User: The target is a flavodoxin from Lactobacillales, possibly just one domain of it, and the binder is a nanobody of 118 residues.

Target sequence: MIKKVFGALSVIVVLSGCQMNNQNEESTIESSATTSESDNFGRGAISDGKDTNANEVPTKKLSNSAKSIVIYFSRSGHTEELAKEISETTNSDILELQVKDPYPSNYEETVDRATYERENELYPELSTDIPDLTQYQTVILGHPIWAMTLANPMVTFIQKYEEELEGKVITSFSTNAGYGSGNTFERLSELLPQSKIEEVYTVEDRNAEKDKDNLKKWLSDL

Starting nanobody: QVQLVESGGGLVQPGGSLRLSCAASGFSLRYYVANWYRQVPGQGLEWVTSIFIEGGTQYADSVKGRFTVSRDNPKSTVSLQMNSLKPEDTGVYYCMAQADDDSDLYHWGQGTQVTVSS

A model of the two together, with the target as the first chain:
């Protein structure tokens, strides 16, 4: 089931193009790409070369008592920021997935590789040492949205650990470019037919700070 | 230099048609979601349509059935066919190319004016 698309809300009070008498702001549509958004909508936004977590120490905080764990992949760091907040708020363990052969920092090269992987179902090998999951009742999966679906490293994790995830409550969070969660709920349900898949959370990456109320609501329903 | 340049705007009567074009230079548009936004007089910026890397499309309710977005990746262009135009469609139309992940990478065009008036 596809969740609603957040990047495309427009409240339009249509005005005659020849008559400029209407100052009604109720028709303003807010999305990640509106001019009322951050400076990130300036012309020629360019990656600063820090788009990848490959050079950072992987996040890992495991206990012998937590009943939930956040397992996430992050390329740009935005998913990681959200993962840490969720882990702290829910008092969950947290584990970052690492890809054995890291994605390049260049976005277009990453898209080429990820597209090849997806089209050929040759999902990337992980280098992360996954702990025994029997401790956990709930697994919270985090990833960026790639091509309107799960990021490729998350697919690897789910496929490899499907049996270990059976019977657990599964939910996910994602960061997206403003186009919503894509088919992630449906894809999770297809990959984990023996698990209870809860409602997914997604947020546009530059709106995460503004979306705290929705995040709190999603977390309260877990 | 990374650029998006819109063209094809103009003056048209209600019920008429226009075709907008957006050309990318300095980067390949095939790696990006391409979007059309418009700024309607007296209103803020409004999302119109998106075309995704895999070719899927989404439309604002106000234009669905009248507008069609398409892309030509070899030419690094995106087009917006606008049919059955209404005075309410008057505005400056912007092309925007955005990474489809959370890398926070975007390129905006300069805009092209569309005026629907009898």

Where does the nanobody sit?

Advisor: The site combines a helical patch around target Tyr107, Glu108, Val111 and Asp112, loops bearing Trp146, Met148 and Tyr179, and a polar region around Arg75, Ser76, His78 and Asp205. The nanobody meets it mainly through its three binding loops, CDR1 to CDR3. Numbering runs sequentially along each chain and follows no antibody scheme. All structures and outcomes here come from computed predictions of the interface, not from measurements of affinity.

User: What does I53L do in the first round?

Advisor: The modelled interface improves, and this design becomes the incumbent, the best so far, on which new replacements are made and judged. In CDR2, Ile53 grazes target Tyr107, whereas leucine grazes target Val111. The pose shifts, and binder Gln98 and Tyr106 lose some contacts, so the contacts do not explain the gain.

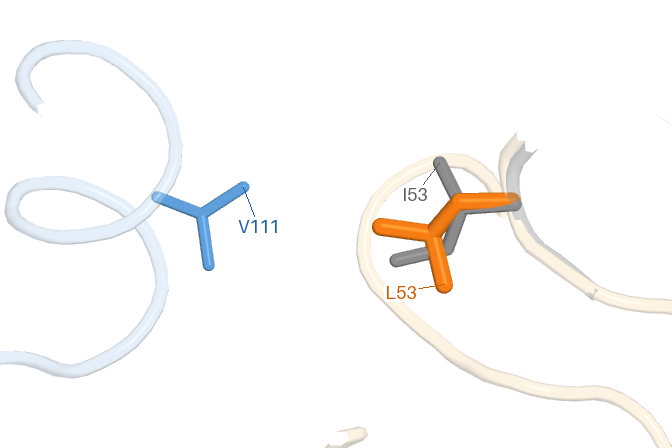
I53L beside target Val111, with the old side chain gray, the new one orange and target residues blue. Only one of the repeated predictions is pictured each time, with dashes for its possible hydrogen bonds; the text goes by what most predictions agree on, which may be fewer bonds.

User: What about N35K?

Advisor: It is predicted to weaken binding. Asn35 in CDR1 hydrogen-bonds to target Tyr179. The longer lysine instead reaches the target's Ala177 backbone and forms a salt bridge with its Glu204, while binder Tyr32 loses hold of target Glu108. The new charge pair apparently cannot repay what is disturbed.

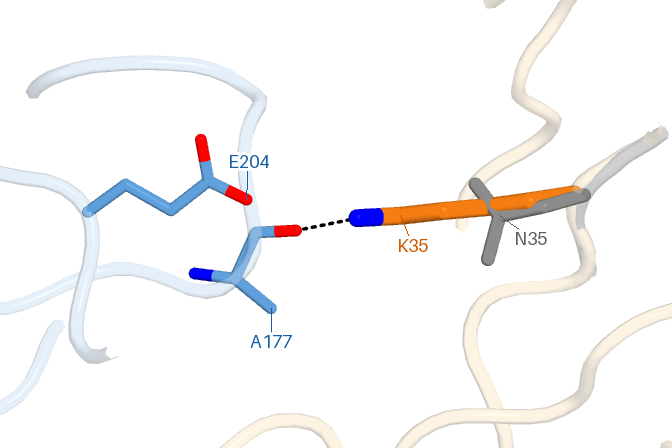
N35K with target Ala177 and Glu204.

User: How does F52I fare?

Advisor: The modelled interaction gets weaker. Phe52 in CDR2 rests against target Met148 and Tyr179, while isoleucine finds no lasting contact. The shorter, branched side chain probably cannot reach this hydrophobic surface.

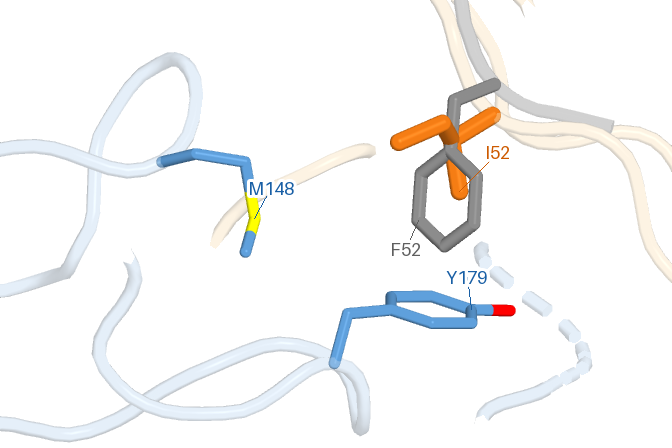
F52I with target Met148 and Tyr179.

User: And A99M+D100M, in CDR3?

Advisor: This is a predicted loss. Met99 lies against target Tyr107, as alanine does. Met100 keeps the backbone hydrogen bond to that tyrosine, but trades aspartate's side-chain bonds to target Tyr107 and Ala147 for packing against target Tyr107 and Trp146. The nanobody adopts a different pose, and neither replacement can be blamed alone.

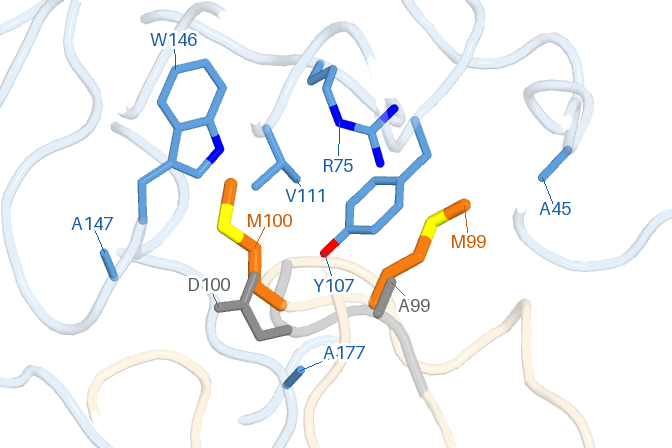
A99M+D100M among target residues including Tyr107, Trp146 and Ala147.

User: What happens with D100W?

Advisor: The modelled interaction gets stronger, so Trp100 joins Leu53 in the incumbent. Aspartate's side-chain hydrogen bonds go, but the backbone bond to target Tyr107 stays, and the indole ring nestles among target Tyr107, Val111, Ala114, Arg118, Trp146 and Ala147. A broad aromatic ring plausibly fills this largely nonpolar pocket better than a small acid.

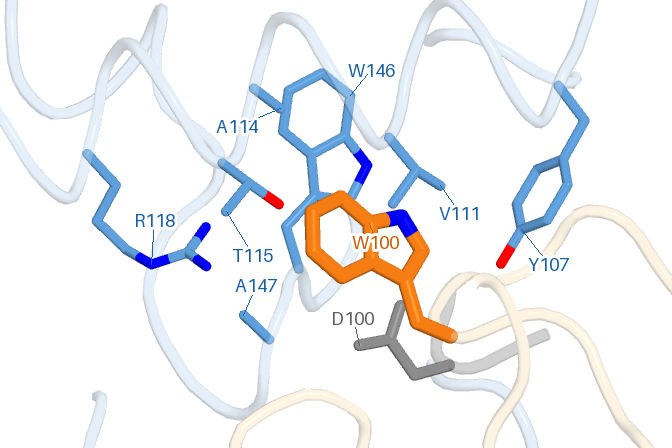
D100W with target Tyr107, Val111, Ala114, Thr115, Arg118, Trp146 and Ala147.

User: What comes of Y31R+F52W?

Advisor: The modelled interface deteriorates. In CDR1, Arg31 keeps tyrosine's packing along the target helix and turns its hydrogen bond with target Asp112 into a salt bridge. Trp52 covers target Met148 and Tyr179, as phenylalanine does. Binder Tyr37 loses contact with target Phe6, but nothing clearly accounts for the result or singles out one replacement.

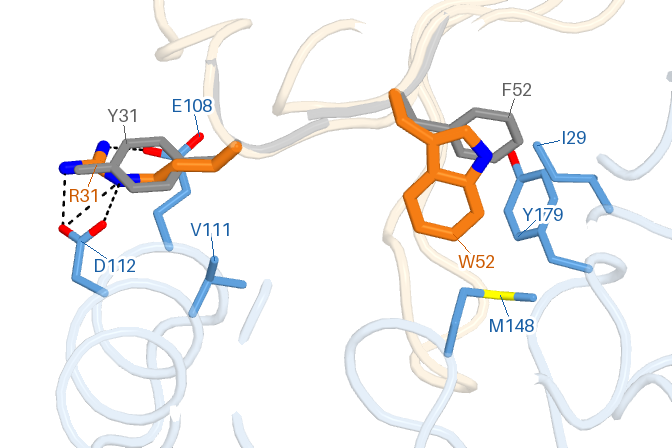
Y31R+F52W with target Glu108, Val111, Asp112, Met148 and Tyr179.

User: And Y31D+Y32R?

Advisor: The predicted loss is large. Asp31 puts a negative charge beside target Asp112, where tyrosine offers a hydrogen bond. Arg32 still leans on target Tyr107 and makes a salt bridge to target Glu108 in place of a hydrogen bond. Repulsion at the acidic helix is a plausible cause, though the two replacements arrive together.

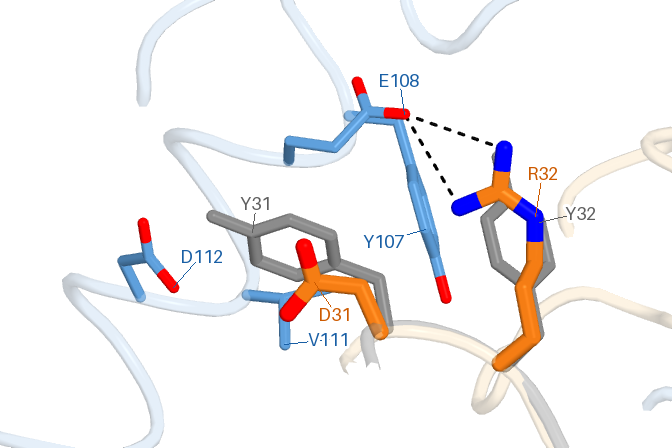
Y31D+Y32R with target Tyr107, Glu108, Val111 and Asp112.

User: How does W100E+Y106R compare?

Advisor: Predicted binding is about the same, and the incumbent stays. Glu100 gives up most of tryptophan's packing, but still touches target Trp146 and hydrogen-bonds to the target's Ala147 backbone. Further along CDR3, Arg106 drops tyrosine's contact with target Val11 and approaches the like-charged target Arg206. New packing by binder Tyr32 and Ser103 may compensate, but the tie is not well explained.

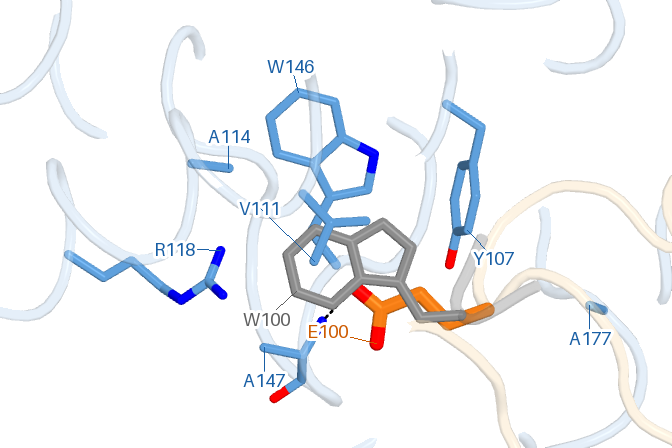
W100E with target residues including Tyr107, Val111, Trp146 and Ala147.

User: What does Y32S do?

Advisor: It weakens the modelled interaction. Tyr32 in CDR1 lies against target Tyr107 and hydrogen-bonds to target Glu108, and the small serine sustains neither contact. Binder Asn35 also loses its bond to target Tyr179. Reduced side-chain bulk beside the helix may be the cost.

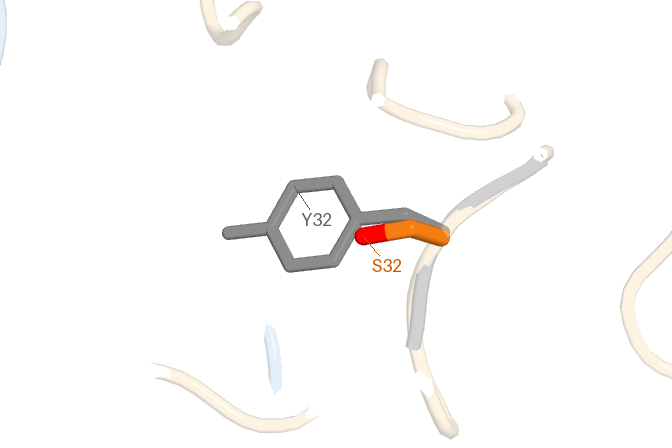
Y32S, with no target residue near enough to be drawn.

User: What about Y31M?

Advisor: The result is a predicted loss. Methionine preserves the backbone bond to target Tyr107 and the packing against target Glu108, Val111 and Asp112, but lacks tyrosine's hydrogen bond to that aspartate. Although binder Ser28 gains bonds to target Glu108, a flexible nonpolar chain seems a poor substitute for the ring and its hydroxyl.

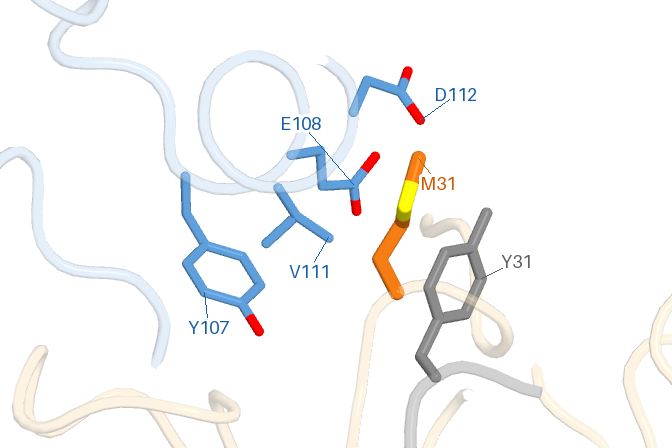
Y31M with target Tyr107, Glu108, Val111 and Asp112.

User: And Y106L?

Advisor: The modelled interface holds about level, so the incumbent is kept. Tyr106 contacts target Val11, while leucine only brushes target Arg206. This suggests that the tyrosine's packing contributes little.

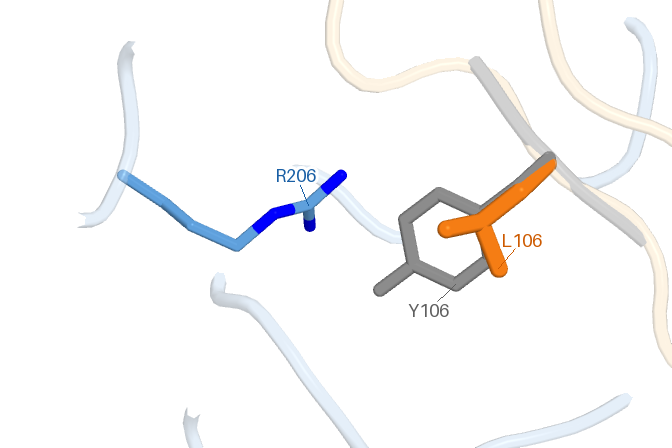
Y106L beside target Arg206.

User: How does a round with S28K go?

Advisor: There is no real predicted change, and Ser28 stays. Serine and lysine at this CDR1 position both merely skim target Glu108. No salt bridge forms, a reminder that opposite charges can be neighbours without pairing.

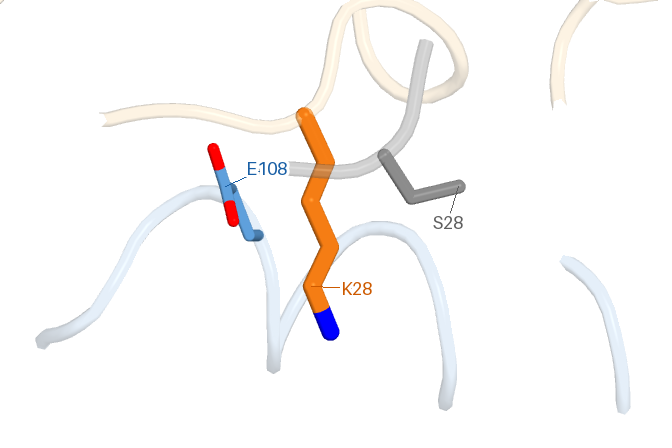
S28K beside target Glu108.

User: What does Y32R do by itself?

Advisor: The modelled interaction is essentially unchanged, leaving the incumbent in place. Arg32 loses tyrosine's bond to target Glu108 and only grazes target Tyr107. Binder Asn35 and Gln98 lose their bonds to target Tyr179, but the backbones of binder Trp100 and Asp101 take it up, which may explain why arginine is tolerated where serine is not. The result also points to Asp31, alone or in combination, as the trouble in Y31D+Y32R.

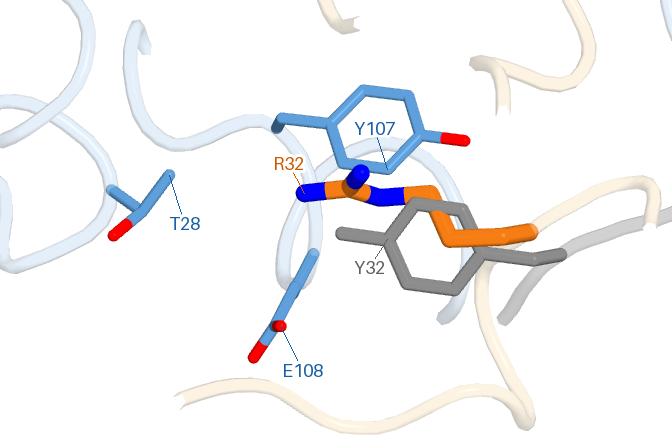
Y32R with target Thr28, Tyr107 and Glu108.

User: What about Y31W+D101Y?

Advisor: The modelled interface deteriorates sharply. In the incumbent, Tyr31 hydrogen-bonds to target Asp112, while Asp101 in CDR3 forms a salt bridge with target Arg75 and touches target Trp146. The variant cannot be placed reliably on the target, so there are no new contacts to interpret. Added bulk or the missing charge could be responsible.

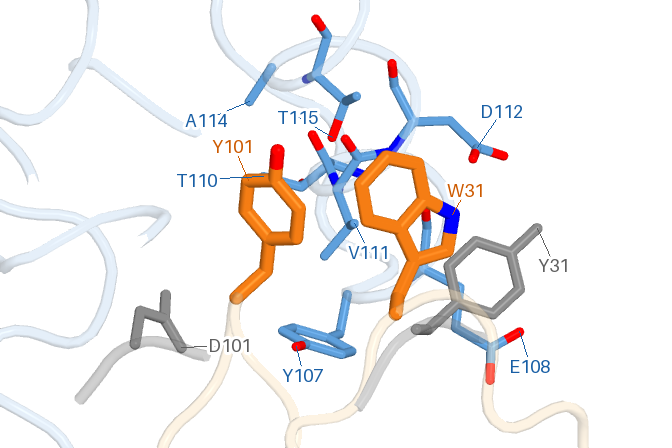
Y31W+D101Y laid onto the incumbent's pose, near target Tyr107, Glu108, Val111 and Asp112.

User: How does S103L fare?

Advisor: It is predicted to weaken binding. Ser103 in CDR3 hydrogen-bonds to target Arg75. Leucine instead lies against target Ala177, Glu204, Asp205 and Arg206, with a backbone bond to that aspartate, while binder Gln98 loses its bonds to target Ala177 and Tyr179. Nonpolar bulk in such charged surroundings probably does not repay the lost hydrogen bonds.

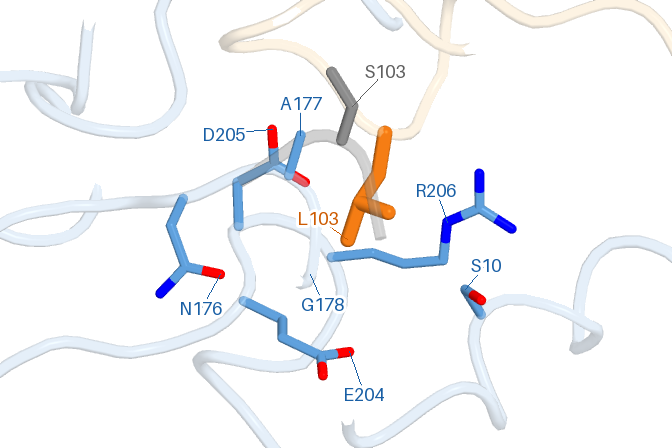
S103L with target residues including Ala177, Glu204, Asp205 and Arg206.

User: And D101N?

Advisor: The modelled interaction gets much weaker. Asparagine retains the contact with target Trp146 but loses the salt bridge to target Arg75, and binder Asp102 loses its bonds to target Ser76. A new salt bridge from binder Asp104 to target Arg206 does not rescue it. Because the amide is nearly the same size as the acid, the negative charge is very likely what matters.

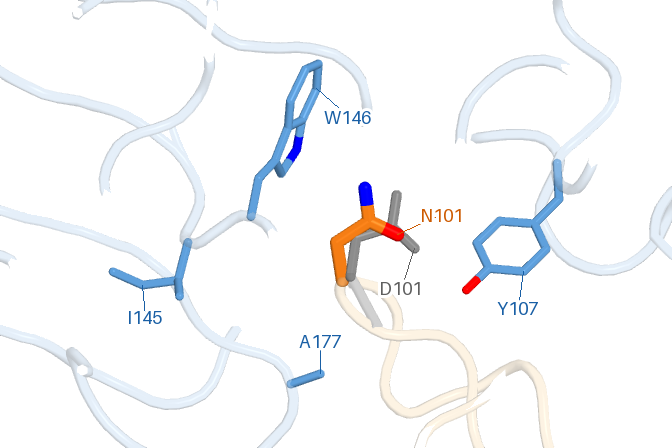
D101N with target Tyr107, Ile145, Trp146 and Ala177.

User: What happens with S103V?

Advisor: It brings a predicted loss. Valine cannot make serine's hydrogen bond to target Arg75 and has only glancing contact with target Asp51, Ser76 and Tyr107. Together with the leucine result, this suggests that the position suits a small polar residue.

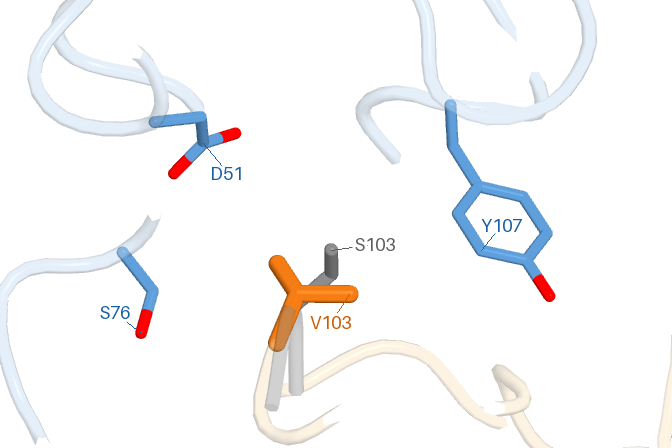
S103V with target Asp51, Ser76 and Tyr107.

User: What comes of F52M+D104R?

Advisor: The pair is predicted to strengthen binding, and both replacements enter the incumbent. Met52 keeps phenylalanine's contacts with target Met148 and Tyr179. In CDR3, Asp104 sits near the like-charged target Asp205, whereas Arg104 hydrogen-bonds to the target's Ser76 backbone and to His78, also resting against that histidine. Binder Ser50 and Gln58 gain contacts with target Tyr179, though binder Gln98 and Asp102 lose bonds elsewhere. Relieved repulsion and the new contacts may both help, but neither replacement is tested alone.

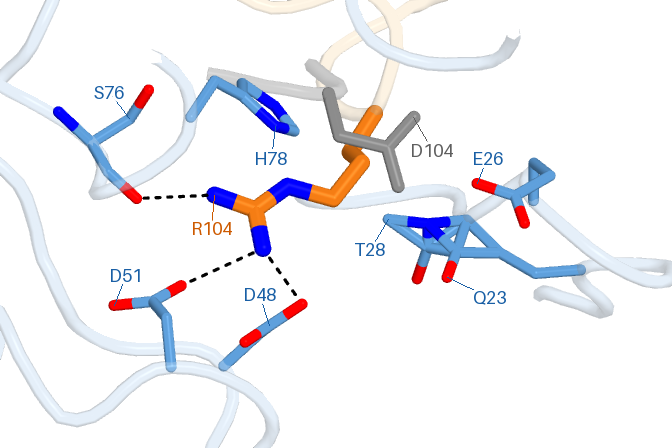
D104R with target residues including Asp51, Ser76 and His78.

User: Which design is best overall?

Advisor: It is the one carrying F52M+I53L+D100W+D104R. Its predicted gain over the start is large, and its interface is modelled with confidence.

Final nanobody: QVQLVESGGGLVQPGGSLRLSCAASGFSLRYYVANWYRQVPGQGLEWVTSIMLEGGTQYADSVKGRFTVSRDNPKSTVSLQMNSLKPEDTGVYYCMAQAWDDSRLYHWGQGTQVTVSS

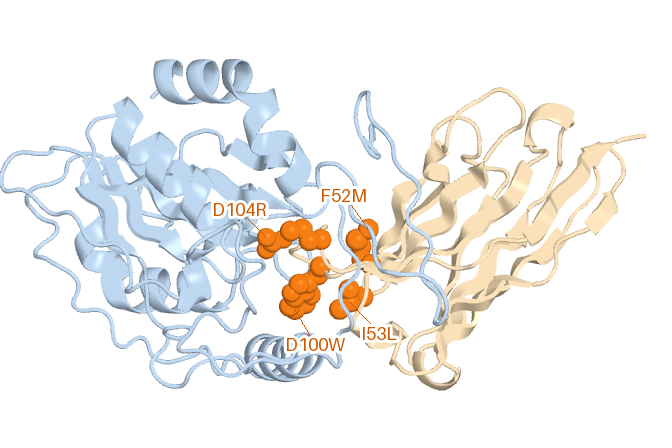
The whole final complex, with the target pale blue, the binder pale orange and the side chains of F52M+I53L+D100W+D104R as orange spheres.

User: What does this target want from a binder?

Advisor: At the target helix carrying Tyr107, Glu108 and Asp112, the predictions favor tyrosine at binder position 31, where it both packs and hydrogen-bonds. Binder position 32 accepts tyrosine or arginine, but not serine. In the adjoining pocket, tryptophan at binder position 100 is favored over aspartate, although glutamate ties with it when paired with Y106R.

Against target Met148 and Tyr179, the predictions favor a hydrophobic side chain with enough reach at binder position 52, such as phenylalanine or methionine, with binder Asn35 and Gln98 supplying hydrogen bonds to the tyrosine. Leucine is preferred to isoleucine at binder position 53, for unclear reasons.

In the polar region, they favor a negative charge at binder position 101 facing target Arg75, a small polar residue at 103 and, at least alongside Met52, arginine at 104. Binder positions 28 and 106 seem tolerant of the replacements tried. The changes to avoid are neutralizing binder Asp101, placing an acid beside target Asp112, and putting lysine at binder position 35, a short branched side chain at 52 or a nonpolar one at 103.